# An antibody Fv against FeoA, replacement by replacement

The binder covered a mixed surface on FeoA, an Fe2+ transport system protein from Eubacteriales. A helix presented an arginine and a lysine, a neighbouring loop exposed a tryptophan, and the two ends of the chain contributed hydrophobic side chains.

Target sequence: MLLSLAPLGDVHQVKAIWAGDKVKNALEEAGITVDCELVVVLRPCEDSLIVRVKDKRIAISGALARKIIV

Starting antibody Fv: VH: QVQLVQSGAEVKKPGASVKVSCKASGYTFIFYYMHWVRQAPGQGLEWMGRIDPDENDKKYAPRLQDRVTMTRDTSTSTVYMELSSLRSEDTAVYYCARSTPGYGIDYWGQGTTVTVSS VL: DVVMTQSPLSLPVTLGQPASISCKSSQSLETRDGPTFLHWFQQRPGQSPRRLIYKVSERSSGVPDRFSGSGSGTDFTLKISRVEAEDVGVYYCMQDSIKSATFGQGTRLEIK

This is the structural model for those sequences.
């Protein structure tokens, strides 16, 4: 499923990232890669969500969340 | 409701260029990829490439990458496909088509006929 | 570089009988325990294509349950359990990825 549609509170494993190299590199620096686990903590609006990866909270745009397959 | 409205038919001579537009409405433009797919008369579908309107990231079919350019204008929710150095083999119907990553194409434009003749 | 090969290219079918269309990829579409991005489209005469099946077996909204998809690896199949007159058209498989997409050459379904 798309990360943008993932239920709050569940652990999700990243299956694919359909983004260009610049965005992929930025996600990797933040700890988001294929096979990583993340939890959707908050969805303030349809244009953004907050995930937890390990000990970090990371804001993800709605457009980017539609490019991450879990 | 999702709509993809393409520019009108074009007649071109060999060696010229053509630029086809596709105006999107009824959805959030930057949330979806846009493909261009063509179909020569009596032939199958040929993928030309796609653009991510959010990142402005582009991928082109290897056989066309030297001649095709895809652009977008987020302020008008419009994508463009330009094909240069036209040949008679480029005579086709050209479609824009929306996709979500992993779900394939879900909406197609009405098609734009491009005829290349001397 | 993935080539999609469909068979048959022409498929005459008697109304009410089943139909089966094969799609084979030049390389495996499976890389891990994730979804396989293989989709099926129908193009009726004079119309733009429409999506029937996505991710091998998921029916699009409004697609009758007589259409089903199956397969894995390099071998995929679209089945129509009972062909109706409205099913006349050309059927395409497509694979996609972040790098590219590729269509099969199409299968023309006709009522004989």
């Amino acid at each position: 499923m798309l990360l943008s549609l993932a239920p709050l509170g569940d652990v999700h494993q990243v299956k694919a990232i359909w983004a260009g190299d610049k965005v992929k590199n930025a996600l990797e620096e933040a700890g988001i890669t294929v096979d990583c686990e993340l939890v959707v903590v908050l969805r303030p609006c349809e244009d953004s969500l907050i995930v937890r990866v390990k000990d970090k909270r990371i804001a993800i745009s709605g457009a980017l969340a539609r490019k991450i397959i879990v | 409701q999702v709509q993809l409205v393409q520019s009108g038919a074009e007649v071109k001579k060999p060696g010229a260029s053509v630029k086809v537009s596709c105006k999107a409405s009824g959805y959030t433009f930057i949330f979806y990829y846009m493909h261009w797919v063509r179909q020569a008369p009596g032939q199958g579908l040929e993928w030309m490439g796609r653009i991510d309107p959010d990142e402005n990231d582009k991928k082109y079919a290897p056989r066309l990458q030297d001649r095709v350019t895809m652009t977008r204008d987020t302020s008008t929710s419009t994508v463009y496909m330009e094909l240069s150095s036209l040949r008679s083999e480029d005579t086709a119907v050209y479609y824009c088509a929306r996709s979500t990553p992993g779900y394939g194409i879900d909406y197609w434009g009405q098609g734009t006929t491009v005829t290349v003749s001397s | 570089d993935v080539v999609m090969t469909q068979s048959p290219l022409s498929l005459p079918v008697t109304l009410g009988q089943p139909a089966s269309i094969s799609c084979k990829s030049s390389q495996s579409l499976e890389t891990r325990d994730g979804p396989t991005f293989l989709h099926w489209f129908q193009q009726r005469p004079g119309q733009s294509p429409r999506r029937l099946i996505y991710k091998v077996s998921e029916r699009s909204s409004g697609v009758p349950d007589r259409f089903s998809g199956s397969g894995s690896g390099t071998d995929f199949t679209l089945k129509i359990s009972r062909v109706e007159a409205e099913d006349v058209g050309v059927y395409y498989c497509m694979q996609d990825s972040i790098k590219s997409a590729t269509f099969g050459q199409g299968t023309r379904l006709e009522i004989k």

All structures and binding effects here were computed, and none is an experimental finding. H: and L: mark the binder's heavy and light chains, and residues without a prefix belong to the target. Numbering runs sequentially along each chain and follows no antibody scheme.

## Design 1

The first design combined H:Phe31 to Trp, H:Asp57 to Gly and L:Asp96 to Asn. The phenylalanine, in CDR-H1, lay against Gly62, Ala63 and Arg66 of the helix, while H:Asp57 grazed Gly20 and L:Asp96 rested on Trp18.

Predicted binding was far looser than at the start, and the replacements were dropped. The antibody could not be placed reliably, so the cause stayed open.

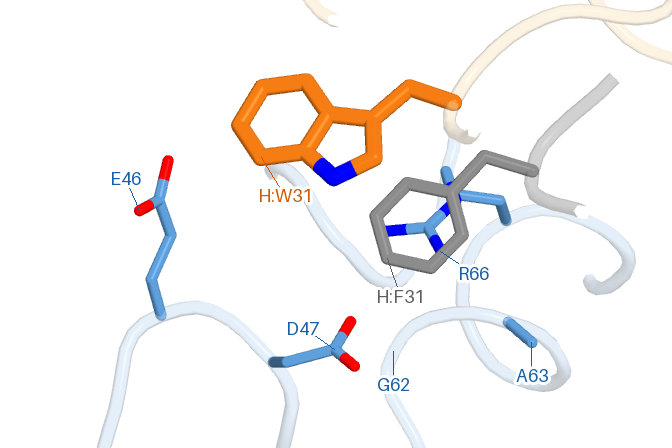
H:Phe31 to Trp near Gly62, Ala63 and Arg66, with the old side chain gray, the new one orange and target residues blue. In every panel, a dashed line is a polar contact in that particular model; the text counts only contacts that most of the models share.

## Design 2

Next came H:Phe31 to Met, H:Tyr32 to Asn and L:Gly34 to Lys. Both rings leaned on Arg66, the tyrosine also hydrogen-bonding to it, and the glycine brushed Lys15.

The modelled effect on binding was severely detrimental. No dependable pose emerged, although losing adjacent aromatics was a plausible cause.

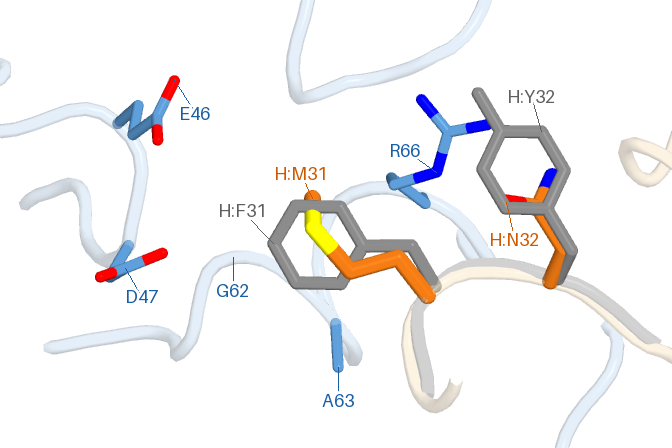
H:Phe31 to Met and H:Tyr32 to Asn, overlaid on the earlier pose beside Ala63 and Arg66.

## Design 3

H:Phe31 to Ile changed only the residue covering Gly62, Ala63 and Arg66.

This greatly weakened predicted affinity, and the start remained the best design so far. The new geometry was uncertain, but a beta-branched side chain probably could not reproduce the broad, flat contact of a ring.

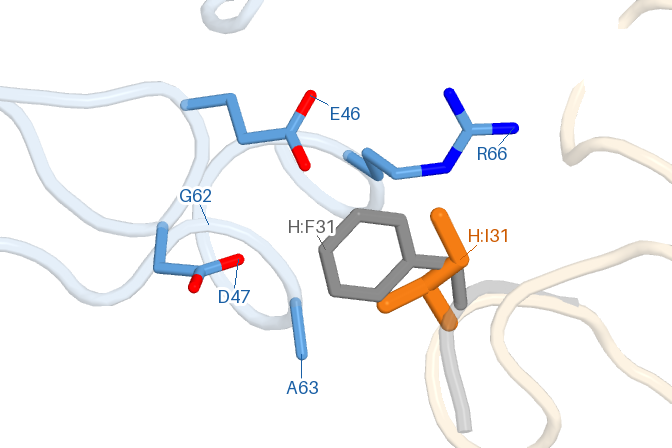
H:Phe31 to Ile, overlaid on the earlier pose beside Gly62, Ala63 and Arg66.

## Design 4

H:Asp54 to Glu was paired with L:Ser97 to Met. The CDR-H2 aspartate sat against Ala63 and formed a salt bridge with Lys67, whereas the CDR-L3 serine only skimmed Trp18.

Computed binding deteriorated sharply, and neither was kept. Either longer side chain might have crowded the interface, but there was no trustworthy pose to check.

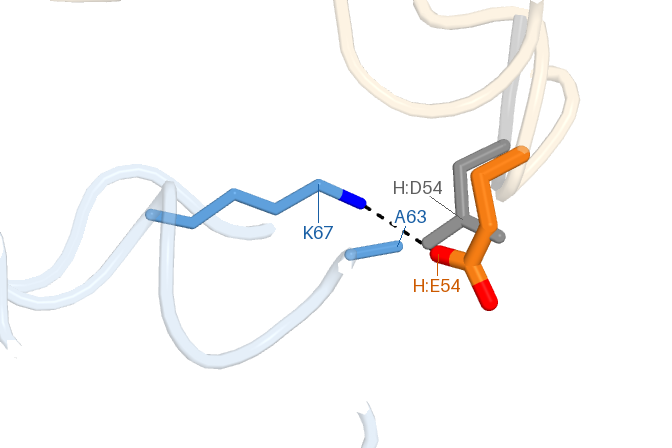
H:Asp54 to Glu beside Ala63 and Lys67.

## Design 5

This design made H:Pro101 to Ala and H:Tyr103 to Gly in CDR-H3, with L:Phe37 to Ile in CDR-L1. The proline touched Trp18, the tyrosine Leu2, and the phenylalanine both Trp18 and Ile69.

Binding was expected to be far weaker than for the start. The complex was poorly defined; trimming so much hydrophobic surface at once presumably cost packing.

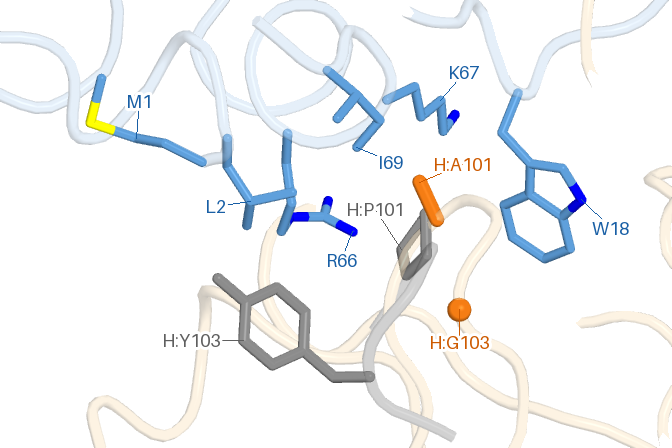
H:Pro101 to Ala and H:Tyr103 to Gly near Leu2, Trp18 and Ile69.

## Design 6

H:Tyr33 to Phe removed the hydroxyl from a CDR-H1 residue that hydrogen-bonded to the backbone of Trp18.

The binder was predicted to be far tighter, and it became the best design so far. The phenylalanine settled against Trp18 and Lys67. A buried hydroxyl must repay the cost of shedding water, and this one perhaps did not, or else held the ring away from its best fit.

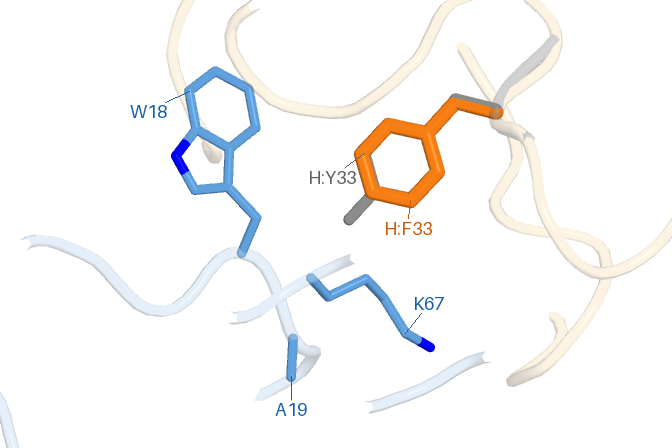
H:Tyr33 to Phe beside Trp18, Ala19 and Lys67.

## Design 7

On that background came H:Asp57 to His, H:Thr100 to Trp and H:Gly102 to Leu. The threonine contacted Leu2 and hydrogen-bonded to Arg66. The aspartate just reached Gly20, as the glycine did Trp18 and Ile69.

The predicted effect was strongly unfavorable, so design 6 stood. Excess bulk in CDR-H3 was one possibility, though no convincing pose was available to show it.

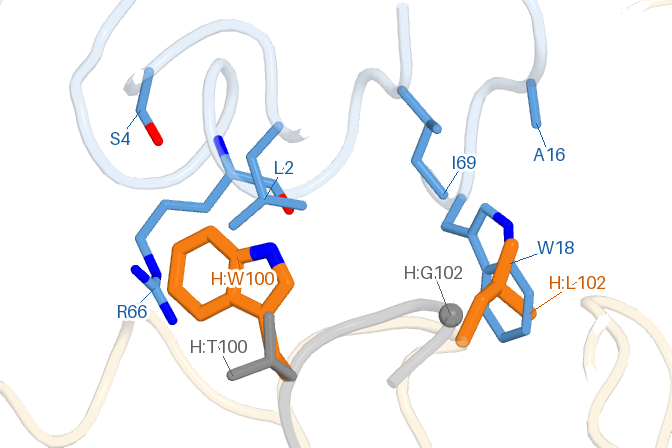
H:Thr100 to Trp and H:Gly102 to Leu, overlaid on the earlier pose near Leu2, Trp18, Arg66 and Ile69.

## Design 8

L:Asp33 to His accompanied L:Ile98 to Pro. The CDR-L1 aspartate made glancing contact with Lys15, and the CDR-L3 isoleucine lay on Trp18.

The pair improved predicted affinity and was carried forward. The histidine hydrogen-bonded to Asp35, the proline stayed on Trp18, and H:Asp57 now packed against Gly20. Removing a negative charge near Asp35 may have helped, as may stiffening CDR-L3, but the contributions were not separated.

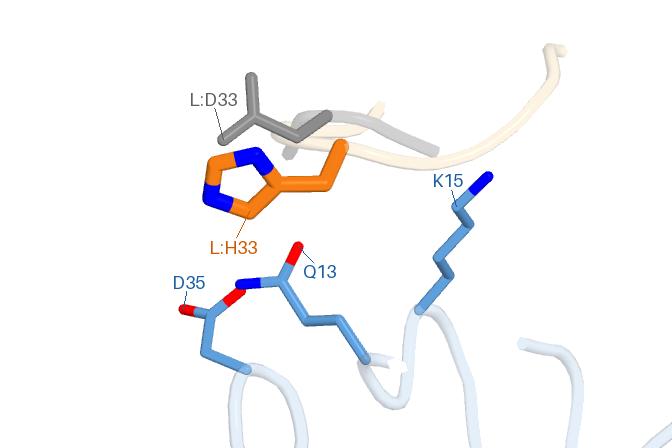
L:Asp33 to His near Gln13, Lys15 and Asp35.

## Design 9

H:Phe31 to Tyr added a hydroxyl to the ring lying over Gly62, Ala63 and Arg66.

Modelled binding held steady against design 8, and phenylalanine stayed. Tyrosine preserved the helix contacts and added a hydrogen bond to Asp47, while L:Phe37 reached Ala16. The ring apparently did the useful work, with the new bond largely trading against water.

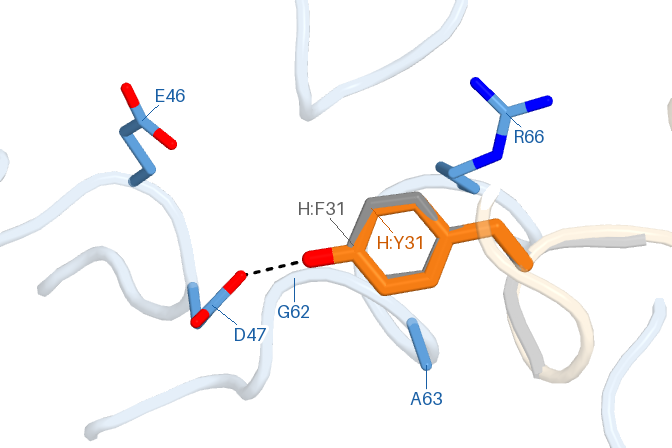
H:Phe31 to Tyr beside Asp47, Ala63 and Arg66.

## Design 10

H:Tyr103 to Arg and L:Ser97 to Arg replaced a ring resting on Leu2 and a small residue at the edge of Trp18.

The expected binding was weaker than that of the best design so far. H:Arg103 found no stable partner, and L:Arg97 remained marginal to Trp18. Uncovering Leu2 seemed the simplest explanation, though the added positive charge could also have mattered.

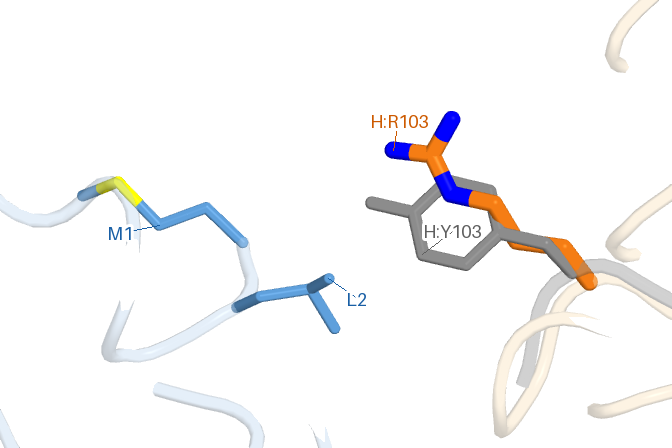
H:Tyr103 to Arg near Met1 and Leu2.

## Design 11

Here the replacements were H:Phe33 to Val, L:His33 to Asn and L:Ser97 to Lys. The phenylalanine packed against Trp18 and Lys67, the histidine bonded to Asp35, and the serine grazed Trp18.

The binder was predicted to be far looser than design 8. Valine lost steady contact with the target, asparagine only brushed Lys15, lysine stayed peripheral to Trp18, and H:Asp57 no longer packed against Gly20. Valine was probably too short to fill the ring's place, although it was not tested alone.

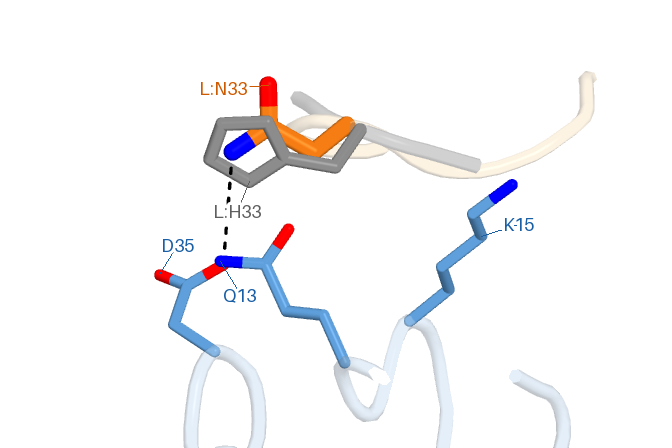
L:His33 to Asn near Gln13, Lys15 and Asp35.

## Design 12

H:Phe31 to Trp returned, now with H:Tyr32 to His and L:Arg32 to His. The phenylalanine covered the helix, the tyrosine touched Arg66, and the arginine formed a salt bridge with Asp35.

The computed effect on binding was neutral, leaving design 8 in place. Tryptophan lay against Glu46, Ala63 and Arg66, neither histidine held a contact, and H:Thr100 lost its hydrogen bond to Arg66. Either those interactions were worth little or the larger ring compensated. Its acceptance here suggested that design 1 had suffered from its other replacements or its background.

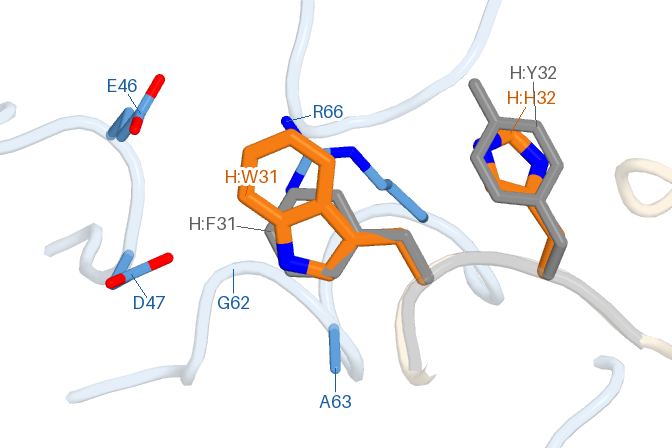
H:Phe31 to Trp and H:Tyr32 to His near Glu46, Ala63 and Arg66.

## Design 13

L:His33 to Asn was made alone, at the residue hydrogen-bonded to Asp35.

It left predicted affinity essentially unchanged, and histidine was retained. Asparagine instead made a backbone hydrogen bond with Lys15. The bond to Asp35 therefore looked dispensable, which pointed to the valine or lysine as the trouble in design 11.

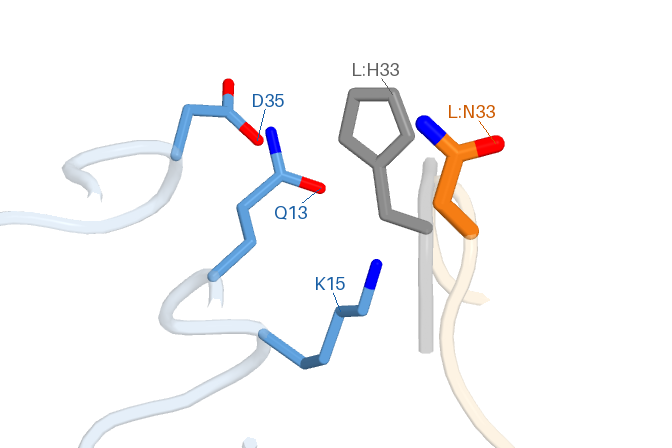
L:His33 to Asn beside Lys15 and Asp35.

## Design 14

This design joined H:Thr100 to Leu, H:Gly102 to Glu and L:Pro35 to Leu. The threonine touched Leu2 and bonded to Arg66, the glycine skimmed Trp18 and Ile69, and the proline had no persistent contact.

Predicted binding improved over design 8, making this the best design so far. H:Leu100 packed against Leu2 and Arg66, H:Glu102 against Met1 and Ile69, and L:Leu35 against Lys15. Around them, H:Phe31 reached Glu46, H:Pro101 reached Ile69, and L:His33 bonded to the Lys15 backbone.

In exchange, Arg66 lost its bonds to the threonine and the H:Phe31 backbone, along with its packing against H:Tyr32, and H:Asp57 eased off Gly20. Broader packing seemingly outweighed those losses, though no single replacement could be credited.

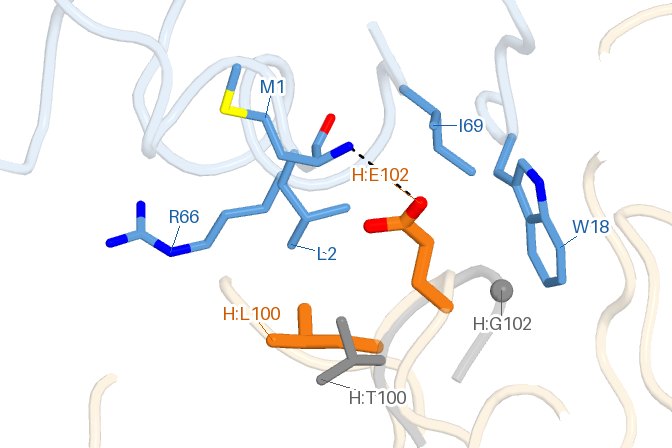
H:Thr100 to Leu and H:Gly102 to Glu near Met1, Leu2, Arg66 and Ile69.

## Design 15

L:Glu30 to Leu and L:Lys99 to Thr altered light-chain loop residues that had no lasting contact with FeoA.

Binding was expected to be on par with design 14, and neither was adopted. The new side chains also stayed clear of the target, which probably explained the indifference.

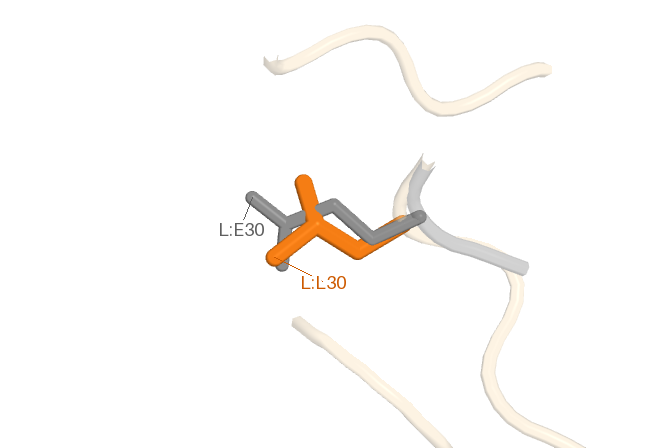
L:Glu30 to Leu, with no target residue close enough to draw.

## Design 16

H:Phe31 to Ser came with L:Leu35 to Trp and L:Ser97 to Met. The phenylalanine spanned Glu46, Gly62, Ala63 and Arg66, the leucine rested on Lys15, and L:Ser97 just touched Trp18.

The binder was modelled as looser than the best design so far. H:Ser31 touched and hydrogen-bonded to Arg66 but left the rest of that patch uncovered. The tryptophan made no steady contact and the methionine gained nothing. L:His33 also lost its bond to the Lys15 backbone, and L:Phe37 its contact with Ile69. Reduced packing by both chains was the likely cost.

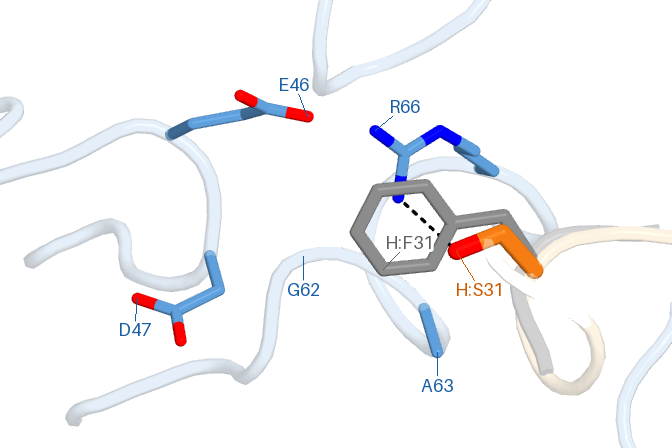
H:Phe31 to Ser near Glu46, Gly62, Ala63 and Arg66.

## Design 17

H:Ile30 to Val was combined with H:Asp52 to Glu. The isoleucine brushed Ala63, and the aspartate formed a salt bridge with Lys67.

The predicted effect on binding was neutral, and the pair was not kept. Valine remained peripheral, and H:Pro101 gained contact with Leu2. H:Glu52 packed against Lys67 and kept the salt bridge, but H:Asp54 and H:Glu55 lost theirs. The longer acid apparently took over the lysine at its neighbours' expense.

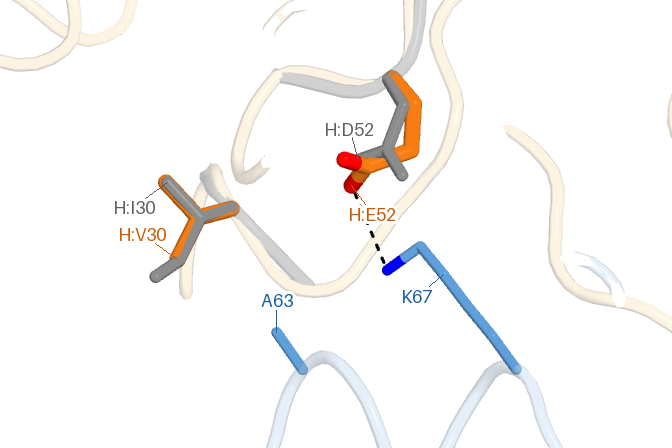
H:Asp52 to Glu and H:Ile30 to Val beside Ala63 and Lys67.

## The resulting design and its interface

Design 14 was the best overall, with predicted binding far stronger than at the start and a confidently modelled interface. It carried H:Tyr33 to Phe, H:Thr100 to Leu, H:Gly102 to Glu, L:Asp33 to His, L:Pro35 to Leu and L:Ile98 to Pro.

Final sequence: VH: QVQLVQSGAEVKKPGASVKVSCKASGYTFIFYFMHWVRQAPGQGLEWMGRIDPDENDKKYAPRLQDRVTMTRDTSTSTVYMELSSLRSEDTAVYYCARSLPEYGIDYWGQGTTVTVSS VL: DVVMTQSPLSLPVTLGQPASISCKSSQSLETRHGLTFLHWFQQRPGQSPRRLIYKVSERSSGVPDRFSGSGSGTDFTLKISRVEAEDVGVYYCMQDSPKSATFGQGTRLEIK

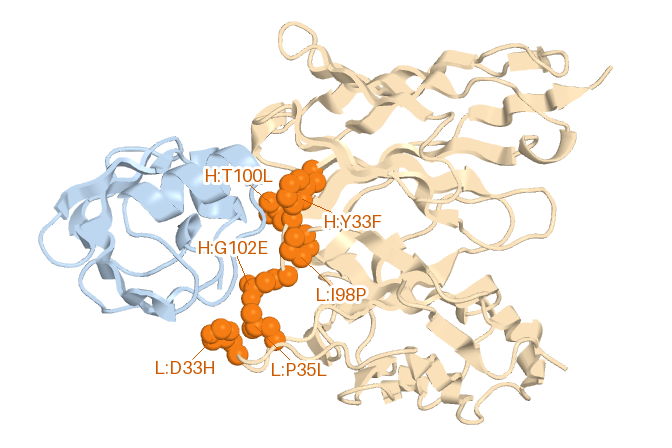
The whole final complex, with the target pale blue, the binder pale orange and side chains that differ from the start as orange spheres.

The predictions favored close packing around Trp18, provided by H:Phe33, H:Arg50, H:Pro101, L:Phe37, L:Asp96 and L:Pro98. The clearest single gain came from phenylalanine in place of tyrosine at H:33. Over the helix they favored an aromatic at H:31, where tyrosine matched phenylalanine and tryptophan was tolerated in one combination. Lys67 was met by the acids H:Asp52, H:Asp54 and H:Glu55.

On the evidence of combined replacements, they also favored covering Met1, Leu2 and Ile69 with H:Leu100, H:Glu102 and H:Tyr103, and placing L:Leu35 and a neutral polar residue at L:33 beside Lys15.

They argued against non-aromatic residues at H:31, H:33 and H:103. Larger residues at L:97, glutamate at H:54, and tryptophan at H:100 with leucine at H:102 appeared only in designs predicted to bind more weakly, though never alone. Across this surface, well-fitted packing generally seemed to count for more than an additional hydrogen bond.